Substitutions in a minibinder against a Cul n 1-like allergen

A phenylalanine closes the chain of the antigen 5 like allergen Cul n 1-like from Uranotaenia lowii, placing an aromatic ring in a site made mostly of loops. A 65-residue minibinder is modelled against this target. Every structure and every effect on binding described here is computed, not measured.

Target sequence: MKTVHLIEAQYEVFSFKVLHDRALSDPIPVIAEVTQGFCLLAVVRSSLQDPNFCDPALCADGETHVACKANPGFGKPSGKTIPLDSAKQLLIVKTHNELRNKIATGKQNYTGGFYPEAARMTTIQWDDDLAFIAAANARKCVFNHDTCHNTASYPLAGQNIAFYRYSDGSAKMETVLPSLIEKWYAEYKDCKPAYTKEYPDGYKGPVIGHFTQIVGDRSDRVGCAVVQWTEKARRTFIYLVCNYARGNLIGVPVYTPGKVASQCTTGTNKNYPGLCSTEESVEYGF

Starting binder: EWIKLTREEFEELKALLEGVKDPEQREKARLFIDPEKGEYLLDVEPGVPPPVKALLIKILRKKLL

In silico complex, binder last:
């Protein structure tokens, strides 16, 4: 087999802003004396330049990005956003990392044994751009995937969607959010360890894609949105949309099997000993 | 990580890699043929040159679930 040479490529260095964004998961302490001005400087995000979601480079040919000219209103008259404050964001992130740690440490059973340990399961962290784009889907108030939810940083983004339905009373997000995420994960029962080693081409079994999205070792970012609307006779829907840094690819492992954390290059996460530290870097295209 | 390519994808990537003068950058994307299965394969590492990365993203979007 041969590698053939050559083109000269114009090589552009990835911007410092992306590096700075990754440091925002543990923000540099705002010095107590100048919080307003300093907070503005400390919130210099990768989105300082307003992203153009109508850029055709974000999507495959013929696809339109879900946030391109997205309606700021709702697809149902009763539609409203359920805000995800920092506590809800943390709850979503912790629920994902608990499940990822369970897989990574070899503790998830299967009919024929256990799912393999993960050599390089990353710690998932919140991403505001993924959440912003998730909101554009959620506001449609239609339970369906959009066709494109990528960013410049996440050119191969993934998505999980779910709804919770109730009549009368109220729904507590502290209960609903973990339960929906755990419902996605419960597809491990229909998956097999062989499928996590190579996502099958032409798969025809039960749905497993929500589980494999949660345990994808290259998907180290998540951003979600929640919308509520009411239909006939007090039937209320809570619609959760989560976008991820990397979807699953046909023919590519969902996660790399091997001795737990043996391929982490930055140490492990003290709260989740099966996961790489939050400093572990990911190339989303490979 | 082995990524299966079509013949057309293989030839496009081969042409781009022919233009990469730095051997260290060329080594980040290696092309193979499996003669037993008649398959075209890619082994890729982080840090490929931008035109190679752009083509890789286009290829990988076809495999996205």
């Amino acid at each position: 087999m041969k590698t053939v040479h050559l083109i000269e490529a114009q090589y552009e260095v990835f911007s410092f802003k992306v590096l700075h964004d990754r440091a925002l998961s543990d923000p540099i302490p705002v010095i107590a004396e100048v919080t307003q001005g300093f907070c503005l400087l400390a919130v210099v995000r990768s989105s300082l330049q307003d992203p153009n979601f109508c850029d055709p480079a974000l999507c495959a040919d013929g696809e339109t990005h879900v946030a391109c000219k997205a309606n700021p209103g709702f697809g149902k008259p009763s539609g409203k956003t359920i805000p995800l404050d920092s506590a809800k964001q943390l709850l979503i992130v912790k629920t994902h990392n608990e499940l990822r740690n369970k897989i990574a440490t070899g503790k998830q059973n299967y009919t024929g044994g256990f799912y393999p340990e993960a050599a390089r399961m990353t710690t998932i962290q919140w991403d505001d751009d993924l959440a912003f784009i998730a909101a554009a889907n959620a506001r449609k108030c239609v339970f369906n995937h959009d066709t494109c939810h990528n960013t410049a940083s996440y050119p191969l983004a993934g998505q999980n969607i779910a709804f919770y339905r109730y009549s009368d009373g109220s729904a507590k997000m502290e209960t609903v959010l973990p339960s929906l995420i755990e419902k996605w994960y419960a597809e491990y029962k229909d998956c097999k360890p062989a499928y996590t080693k190579e996502y099958p081409d032409g798969y025809k079994g039960p749905v497993i894609g929500h589980f494999t999205q949660i345990v994808g070792d290259r998907s180290d970012r998540v951003g979600c949105a929640v919308v509520q609307w009411t239909e006939k006779a007090r039937r209320t829907f809570i619609y959760l949309v989560c976008n991820y840094a990397r979807g699953n690819l046909i023919g590519v492992p969902v996660y790399t099997p091997g001795k737990v954390a043996s391929q982490c290059t930055t140490g492990t996460n003290k709260n989740y000993p099966g996961l790489c530290s939050t400093e572990e870097s990911v190339e989303y295209g490979f | 990580e082995w990524i299966k390519l079509t013949r057309e994808e293989f030839e496009e990537l081969k042409a781009l890699l022919e233009g990469v003068k730095d051997p260290e950058q060329r080594e980040k994307a290696r092309l193979f043929i499996d003669p037993e299965k008649g398959e075209y394969l890619l082994d890729v590492e982080p840090g490929v040159p931008p035109p190679v990365k752009a083509l890789l993203i286009k290829i990988l979007r076809k495999k996205l679930l």

The starting binder meets the site mainly through its third helix and tail. Its Val44 and Leu56 rest on target Phe286, while its Ile57, Leu60, Arg61 and Leu64 gather around target Leu156. All substitutions are in the binder, and each variant is built on and compared with the best design so far, initially the starting sequence.

(1) Arg30Leu replaces a second-strand arginine that has no lasting contact with the target. Assuming the binder acquires it, the complex is predicted to be less stable, and the starting design stays. The variant cannot be placed reliably on the target, so contacts do not explain the loss.

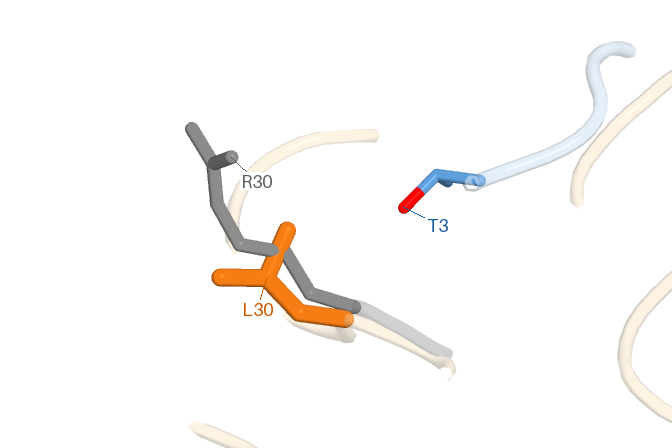
Arg30Leu is laid onto the earlier pose near target Thr3, with the old side chain gray, the new one orange and the target blue. Throughout, dashed lines are the polar contacts of just the one model drawn; the description keeps to bonds found in a majority of the models.

(2) Asp34Tyr/Lys63Leu changes a second-strand aspartate outside the interface and a third-helix lysine that lies against target Leu249 and shares a backbone hydrogen bond with target Ile250. For this pair, predicted binding is lower, and neither substitution is kept. No dependable pose emerges. Trading charged side chains for more hydrophobic ones may be unfavorable here, but either position could be responsible.

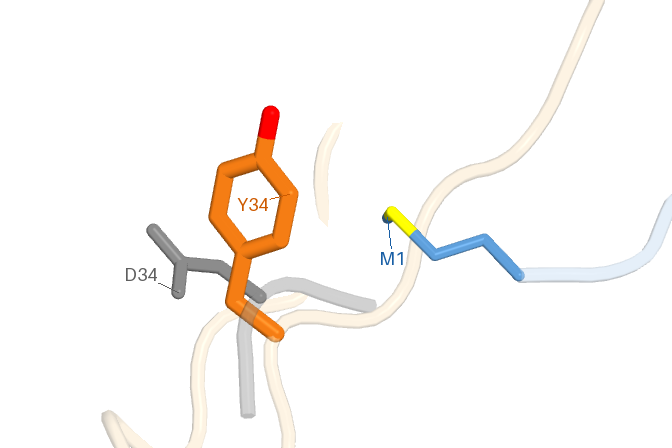
Asp34Tyr is superimposed on the earlier pose, with target Met1 drawn.

(3) Gly19Glu/Pro50Glu puts glutamates in the first and third helices, replacing residues with no persistent target partner. Computed affinity turns out about the same, so the starting design remains. The binder shifts, but neither glutamate engages the target, which may be why the added charge matters little.

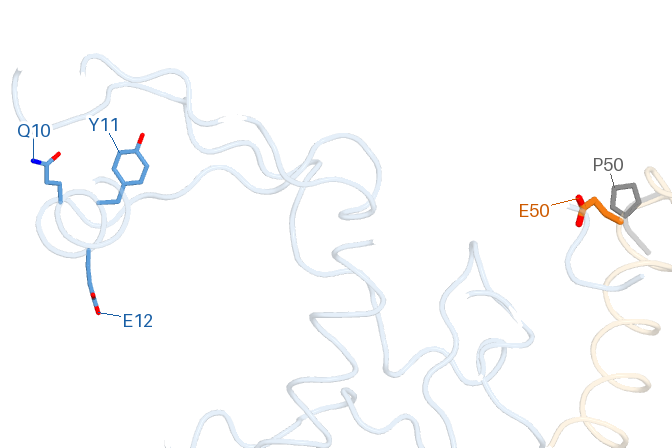
Pro50Glu is shown with target Gln10, Tyr11 and Glu12.

(4) Ala15Ile/Val20Leu enlarges side chains in the first helix and the following loop, both outside the interface. If these are engineered into the binder, the target is expected to find it an essentially unchanged partner, and they are set aside. The pose moves without bringing either residue into steady contact, so the extra hydrophobic surface apparently goes unused.

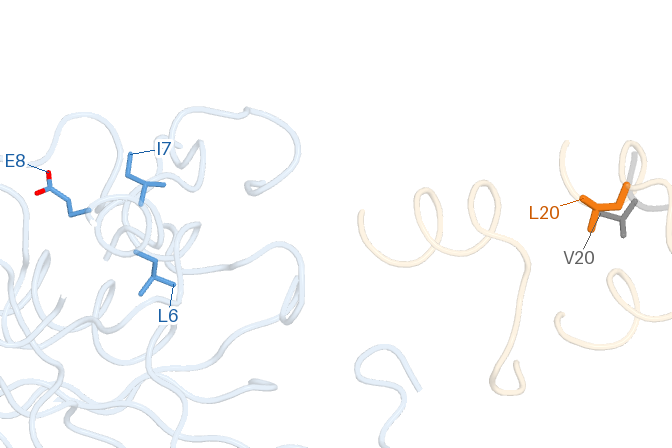
Val20Leu is shown with target Leu6, Ile7 and Glu8.

(5) Lys53Glu/Leu65Val reverses the charge of a third-helix lysine salt-bridged to target Glu283 and shortens the binder's last residue, which touches target Tyr199, Asn248 and Ile250. The bottom line is improved predicted binding, and this becomes the best design so far. Val65 keeps those partners and the backbone hydrogen bond to target Asn248, while Glu53 loses the salt bridge and only grazes target Phe286. In the adjusted pose, binder Leu60 leaves target Leu249 and reaches Phe286. That repacking may outweigh the lost charge pair, though neither substitution can be credited alone.

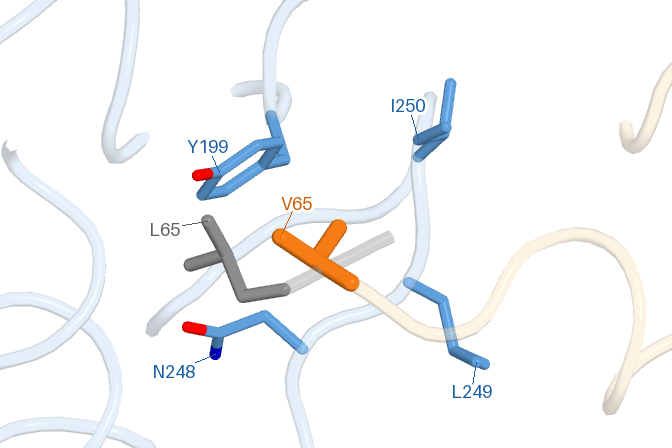
Leu65Val is shown with target Tyr199, Asn248, Leu249 and Ile250.

(6) Phe32Tyr adds a hydroxyl to a second-strand ring that now lies against target Leu6, Ile7 and Glu8. If the binder takes it on, modelled engagement is preserved, and the phenylalanine stays. Tyr32 loses those contacts as the pose shifts, and binder Leu60 leaves target Phe286. Meanwhile binder Glu1 forms a salt bridge with target Arg218 and binder Val65 reaches target Leu249, so gains and losses may cancel.

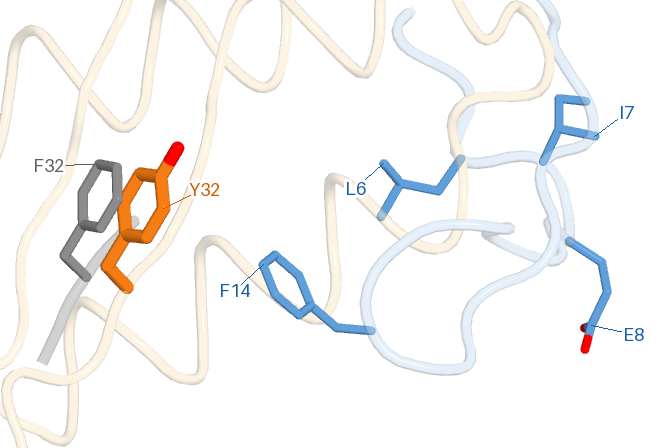
Phe32Tyr is shown with target Leu6, Ile7, Glu8 and Phe14.

(7) Leu60Phe/Leu64Phe replaces a third-helix leucine touching target Leu156, Gly285 and Phe286, and a tail leucine touching target Leu156, Gly247 and Leu249. With both rings in place, the complex is predicted to be far less stable, and the leucines are retained. No reliable arrangement of the complex is found. The space around target Leu156 plausibly fits branched aliphatic side chains but is too tight for one or both rings.

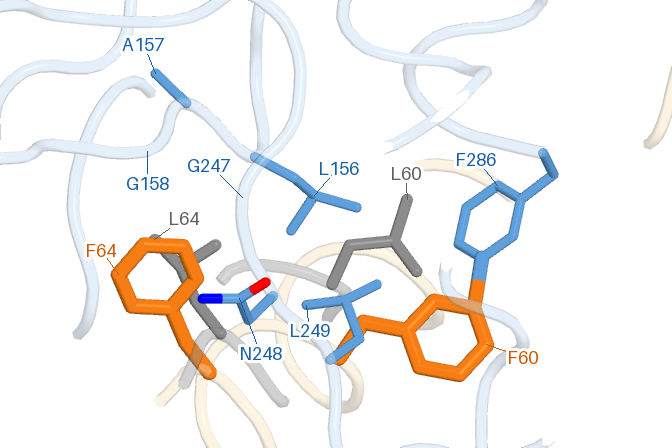
Leu60Phe/Leu64Phe is shown with target residues including Leu156, Gly247, Leu249 and Phe286.

(8) Pro35His/Lys63Thr alters a loop proline resting on target Ile7 and the lysine that meets target Leu249 and Ile250. For this variant, computed binding is lower, and it is dropped. Thr63 keeps the backbone bond to Ile250 but not the packing on Leu249, and in the shifted pose neither His35 nor binder Phe32 holds target Ile7. Lysine's long, charge-tipped chain may suit position 63 better than leucine or threonine, although both replacements come with a second substitution.

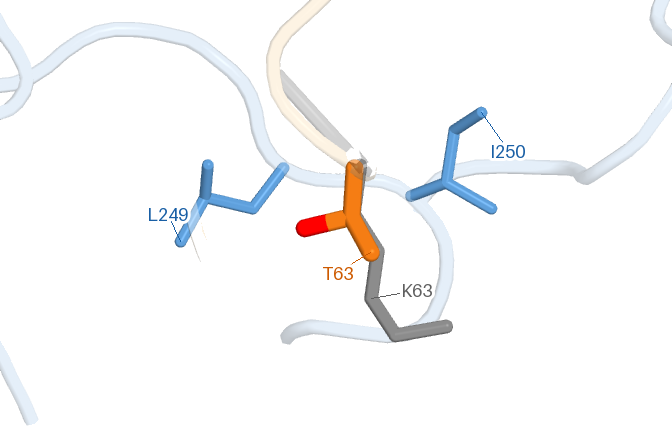
Lys63Thr is shown with target Leu249 and Ile250.

(9) Leu56Met/Leu64Phe changes the third-helix leucine on target Phe286 and the tail leucine beside target Leu156, Gly247 and Leu249. Predicted affinity turns out much lower, and the best design so far is unchanged. The binder's placement is again uncertain. Leu64Phe is shared with variant 7, which suggests crowding at the tail without ruling out a cost from Met56.

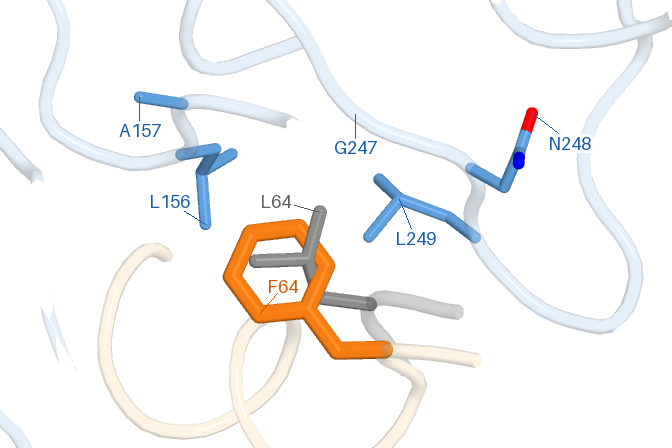
Leu64Phe is shown with target Leu156, Ala157, Gly247, Asn248 and Leu249.

(10) Arg61Trp replaces a third-helix arginine that hydrogen-bonds to the backbone of target Ala57, Leu58 and Pro155 and leans on target Cys59 and Leu156. With tryptophan built in, the target is expected to find the binder about as tight a partner, and arginine is kept. Trp61 retains the bond to Pro155 and lies across target Leu58, Cys59 and Ala60. As the pose adjusts, binder Glu1 pairs with target Arg218 and binder Leu60 regains target Leu249. These contacts and the broad indole surface may compensate for the lost hydrogen bonds.

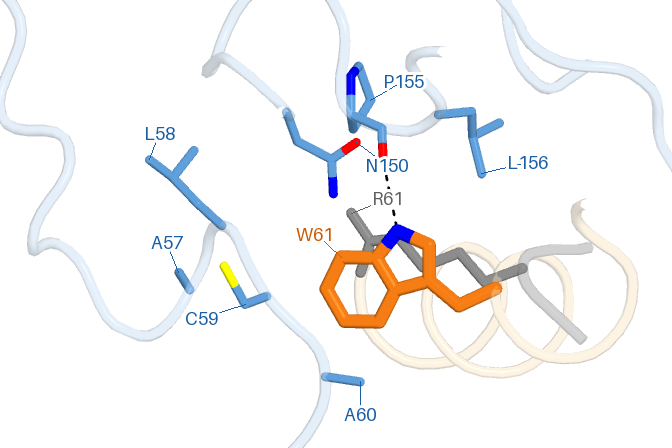
Arg61Trp is shown with target Ala57 through Ala60, Asn150, Pro155 and Leu156.

(11) Pro46Asp/Arg61Gln changes a loop proline against target Glu283, together with the same backbone-binding arginine. The net result is poorer predicted binding, and the pair is discarded. The pose shifts, and Gln61 still bonds to target Leu58 and Pro155 and touches Leu156, but loses Ala57 and Cys59. Asp46 stays against target Glu283. Glutamine's shorter reach, repulsion between the neighboring acids, or both could account for the decline.

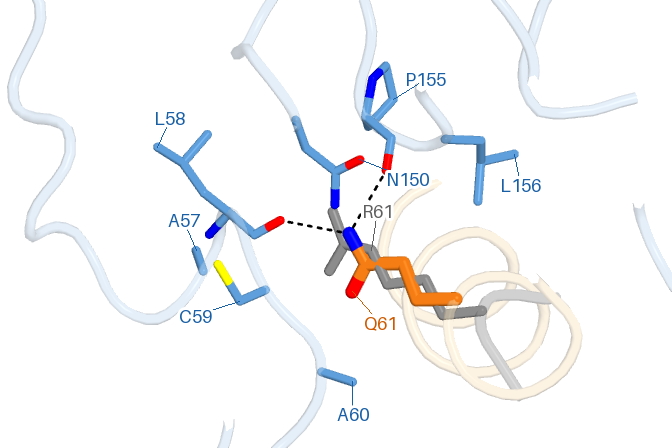
Arg61Gln is shown with target residues including Ala57, Leu58, Cys59 and Pro155.

(12) Arg26Pro removes a second-helix arginine that rests on target Tyr11. If the binder adopts it, engagement is predicted to be preserved, and it is not carried forward. Pro26 has no regular target partner, and the repositioned binder loses the contact of its Phe32 with target Ile7 while its Glu1 pairs with target Arg218. As in variant 6, contacts near the target's N-terminus appear dispensable.

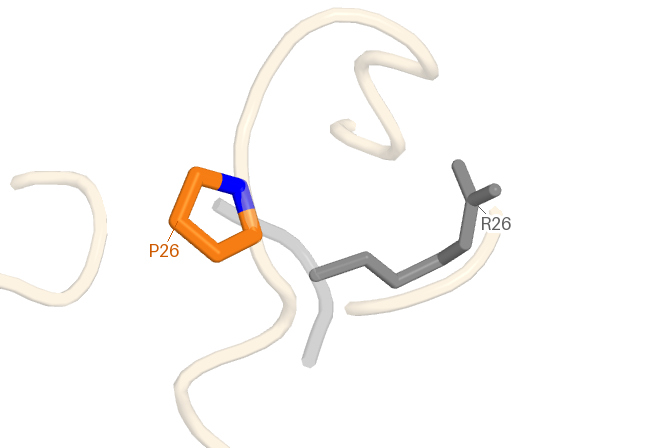
Arg26Pro is shown with the old binder laid onto the new pose and no target residue close enough to draw.

(13) Glu1Met replaces the acidic residue that opens the first strand and touches target Pro253. Assuming the binder acquires it, the modelled complex is far more stable, making this the best design so far. Met1 settles against target Val252 and Phe286, and binder Leu60 loses target Gly285 as the pose moves. A flexible, nonpolar side chain probably covers this hydrophobic patch without the cost of stripping water from a charge.

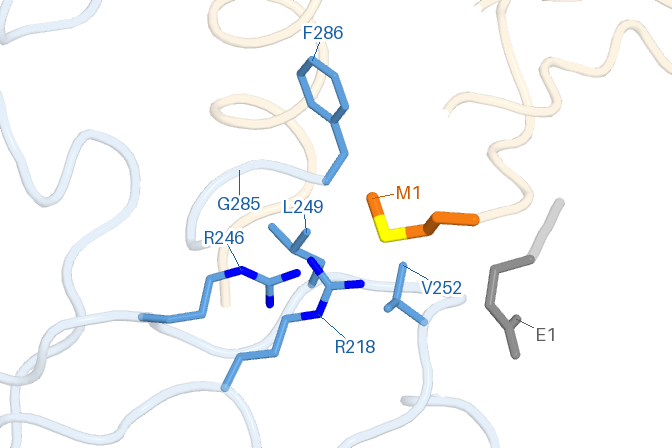
Glu1Met is shown with the old binder laid onto the new pose, among target residues including Arg218, Val252 and Phe286.

(14) Trp2Lys/Leu56Ser changes a first-strand tryptophan with no stable target contact and the leucine at position 56, which lies on target Phe286. For this pair, predicted binding is higher, and both join the best design so far. Lys2 stays out of the interface, Ser56 still touches Phe286, and a shift in pose brings binder Ile57 onto that ring as well. The smaller serine may let the helix settle around it, but a contribution from Lys2 cannot be excluded.

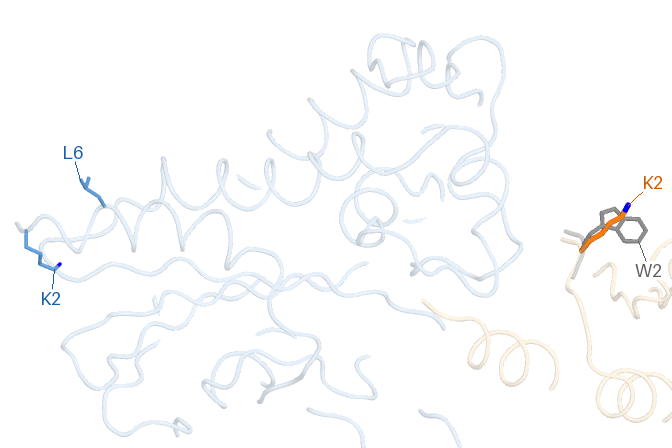
Trp2Lys is shown with target Lys2 and Leu6.

(15) Arg61Thr shortens the side chain that bonds to the backbone of target Ala57, Leu58 and Pro155. Computed affinity following this substitution turns out lower, so arginine stays. Thr61 merely brushes target Pro155 and Leu156, although binder Val65 gains a contact with target Ile250. Threonine seems too short to supply either arginine's hydrogen bonds or tryptophan's packing.

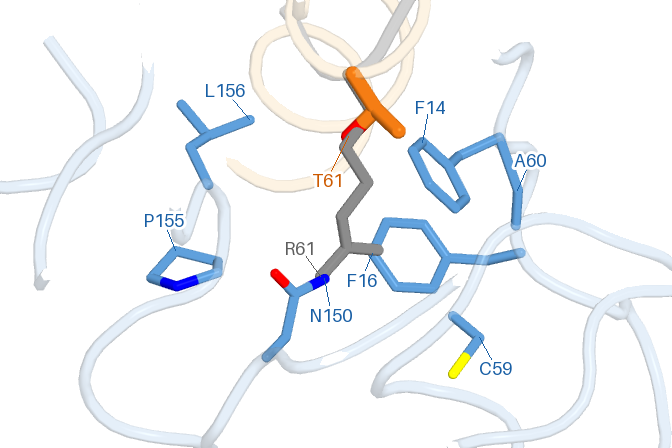
Arg61Thr is shown with target residues including Cys59, Ala60, Pro155 and Leu156.

(16) Glu45Trp/Leu60Ser replaces a loop glutamate that skims target Phe286 and the leucine that spans target Leu156 and Phe286. With both engineered in, the target is expected to find the binder a far looser partner, and neither is kept. Trp45 makes no lasting contact, while Ser60 touches target Leu156 and Leu249 and hydrogen-bonds to the Phe286 backbone. Binder Ile3 and Leu42 reach Phe286 and binder Met1 reaches target Pro253, but binder Pro46 and Val48 come off Phe286, and Pro46 also leaves target Glu283. The loss may reflect the missing leucine bulk, the disturbed loop, or both.

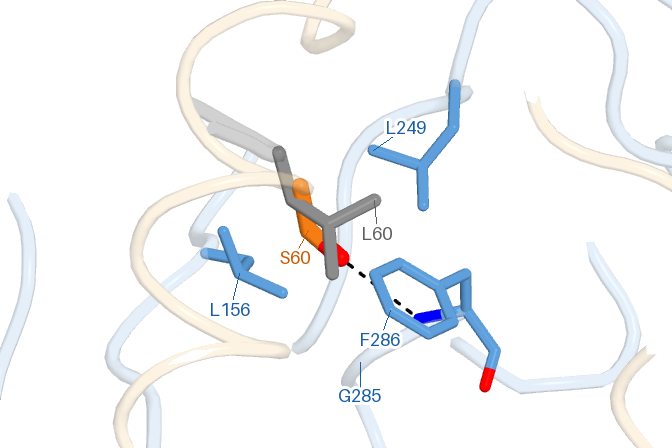
Leu60Ser is shown with target Leu156, Leu249, Gly285 and Phe286.

(17) Glu45Trp/Val65Trp combines the same loop substitution with replacement of the terminal valine, which sits against target Tyr199, Asn248 and Leu249. The bottom line is much poorer predicted binding, and the variant is dropped. Trp45 only grazes target Phe286. Trp65 keeps the backbone bond to Asn248 and touches target Tyr199 and Ile250, but no longer packs against Asn248 or Leu249. The indole may be too large there, though Glu45Trp, shared with variant 16, could equally be the cause.

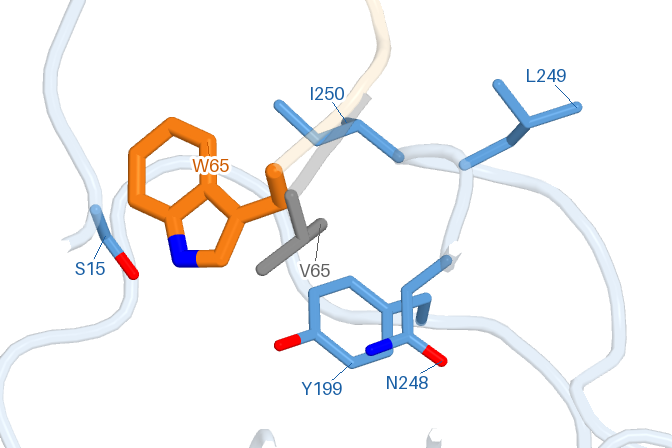
Val65Trp is shown with target Ser15, Tyr199, Asn248, Leu249 and Ile250.

The best design overall is variant 14, which carries Glu1Met/Trp2Lys/Lys53Glu/Leu56Ser/Leu65Val. It is predicted to bind far better than the starting design, and its interface is modelled with confidence.

Final binder: MKIKLTREEFEELKALLEGVKDPEQREKARLFIDPEKGEYLLDVEPGVPPPVEALSIKILRKKLV

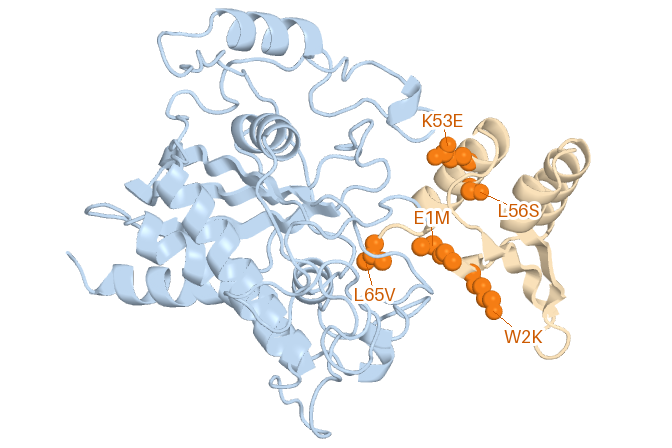
The final complex is shown with the target pale blue, the binder pale orange and side chains that differ from the start as orange spheres.

The predictions favor a binder that surrounds target Phe286 with mostly nonpolar side chains. Methionine in place of glutamate at binder position 1 has the clearest support, and it also covers target Val252. Binder Val44, Pro46, Val48, Glu53, Ser56, Ile57 and Leu60 complete the enclosure. Position 56 can be small, and position 53 need not form a salt bridge with target Glu283.

Around target Leu156, the favored design has aliphatic side chains at binder positions 57, 60 and 64, while its Lys58 pairs with target Asp61 nearby. Binder position 61 does best with a large hydrogen-bond donor, either arginine or tryptophan. Binder Lys63 and a compact Val65 hold the end of the chain through backbone bonds to target Ile250 and Asn248.

The predictions disfavor threonine at binder position 61 and leucine at 30. On the less certain evidence of paired substitutions, they also argue against aromatic residues at 45, 60, 64 and 65, serine at 60, aspartate at 46 and replacement of Lys63.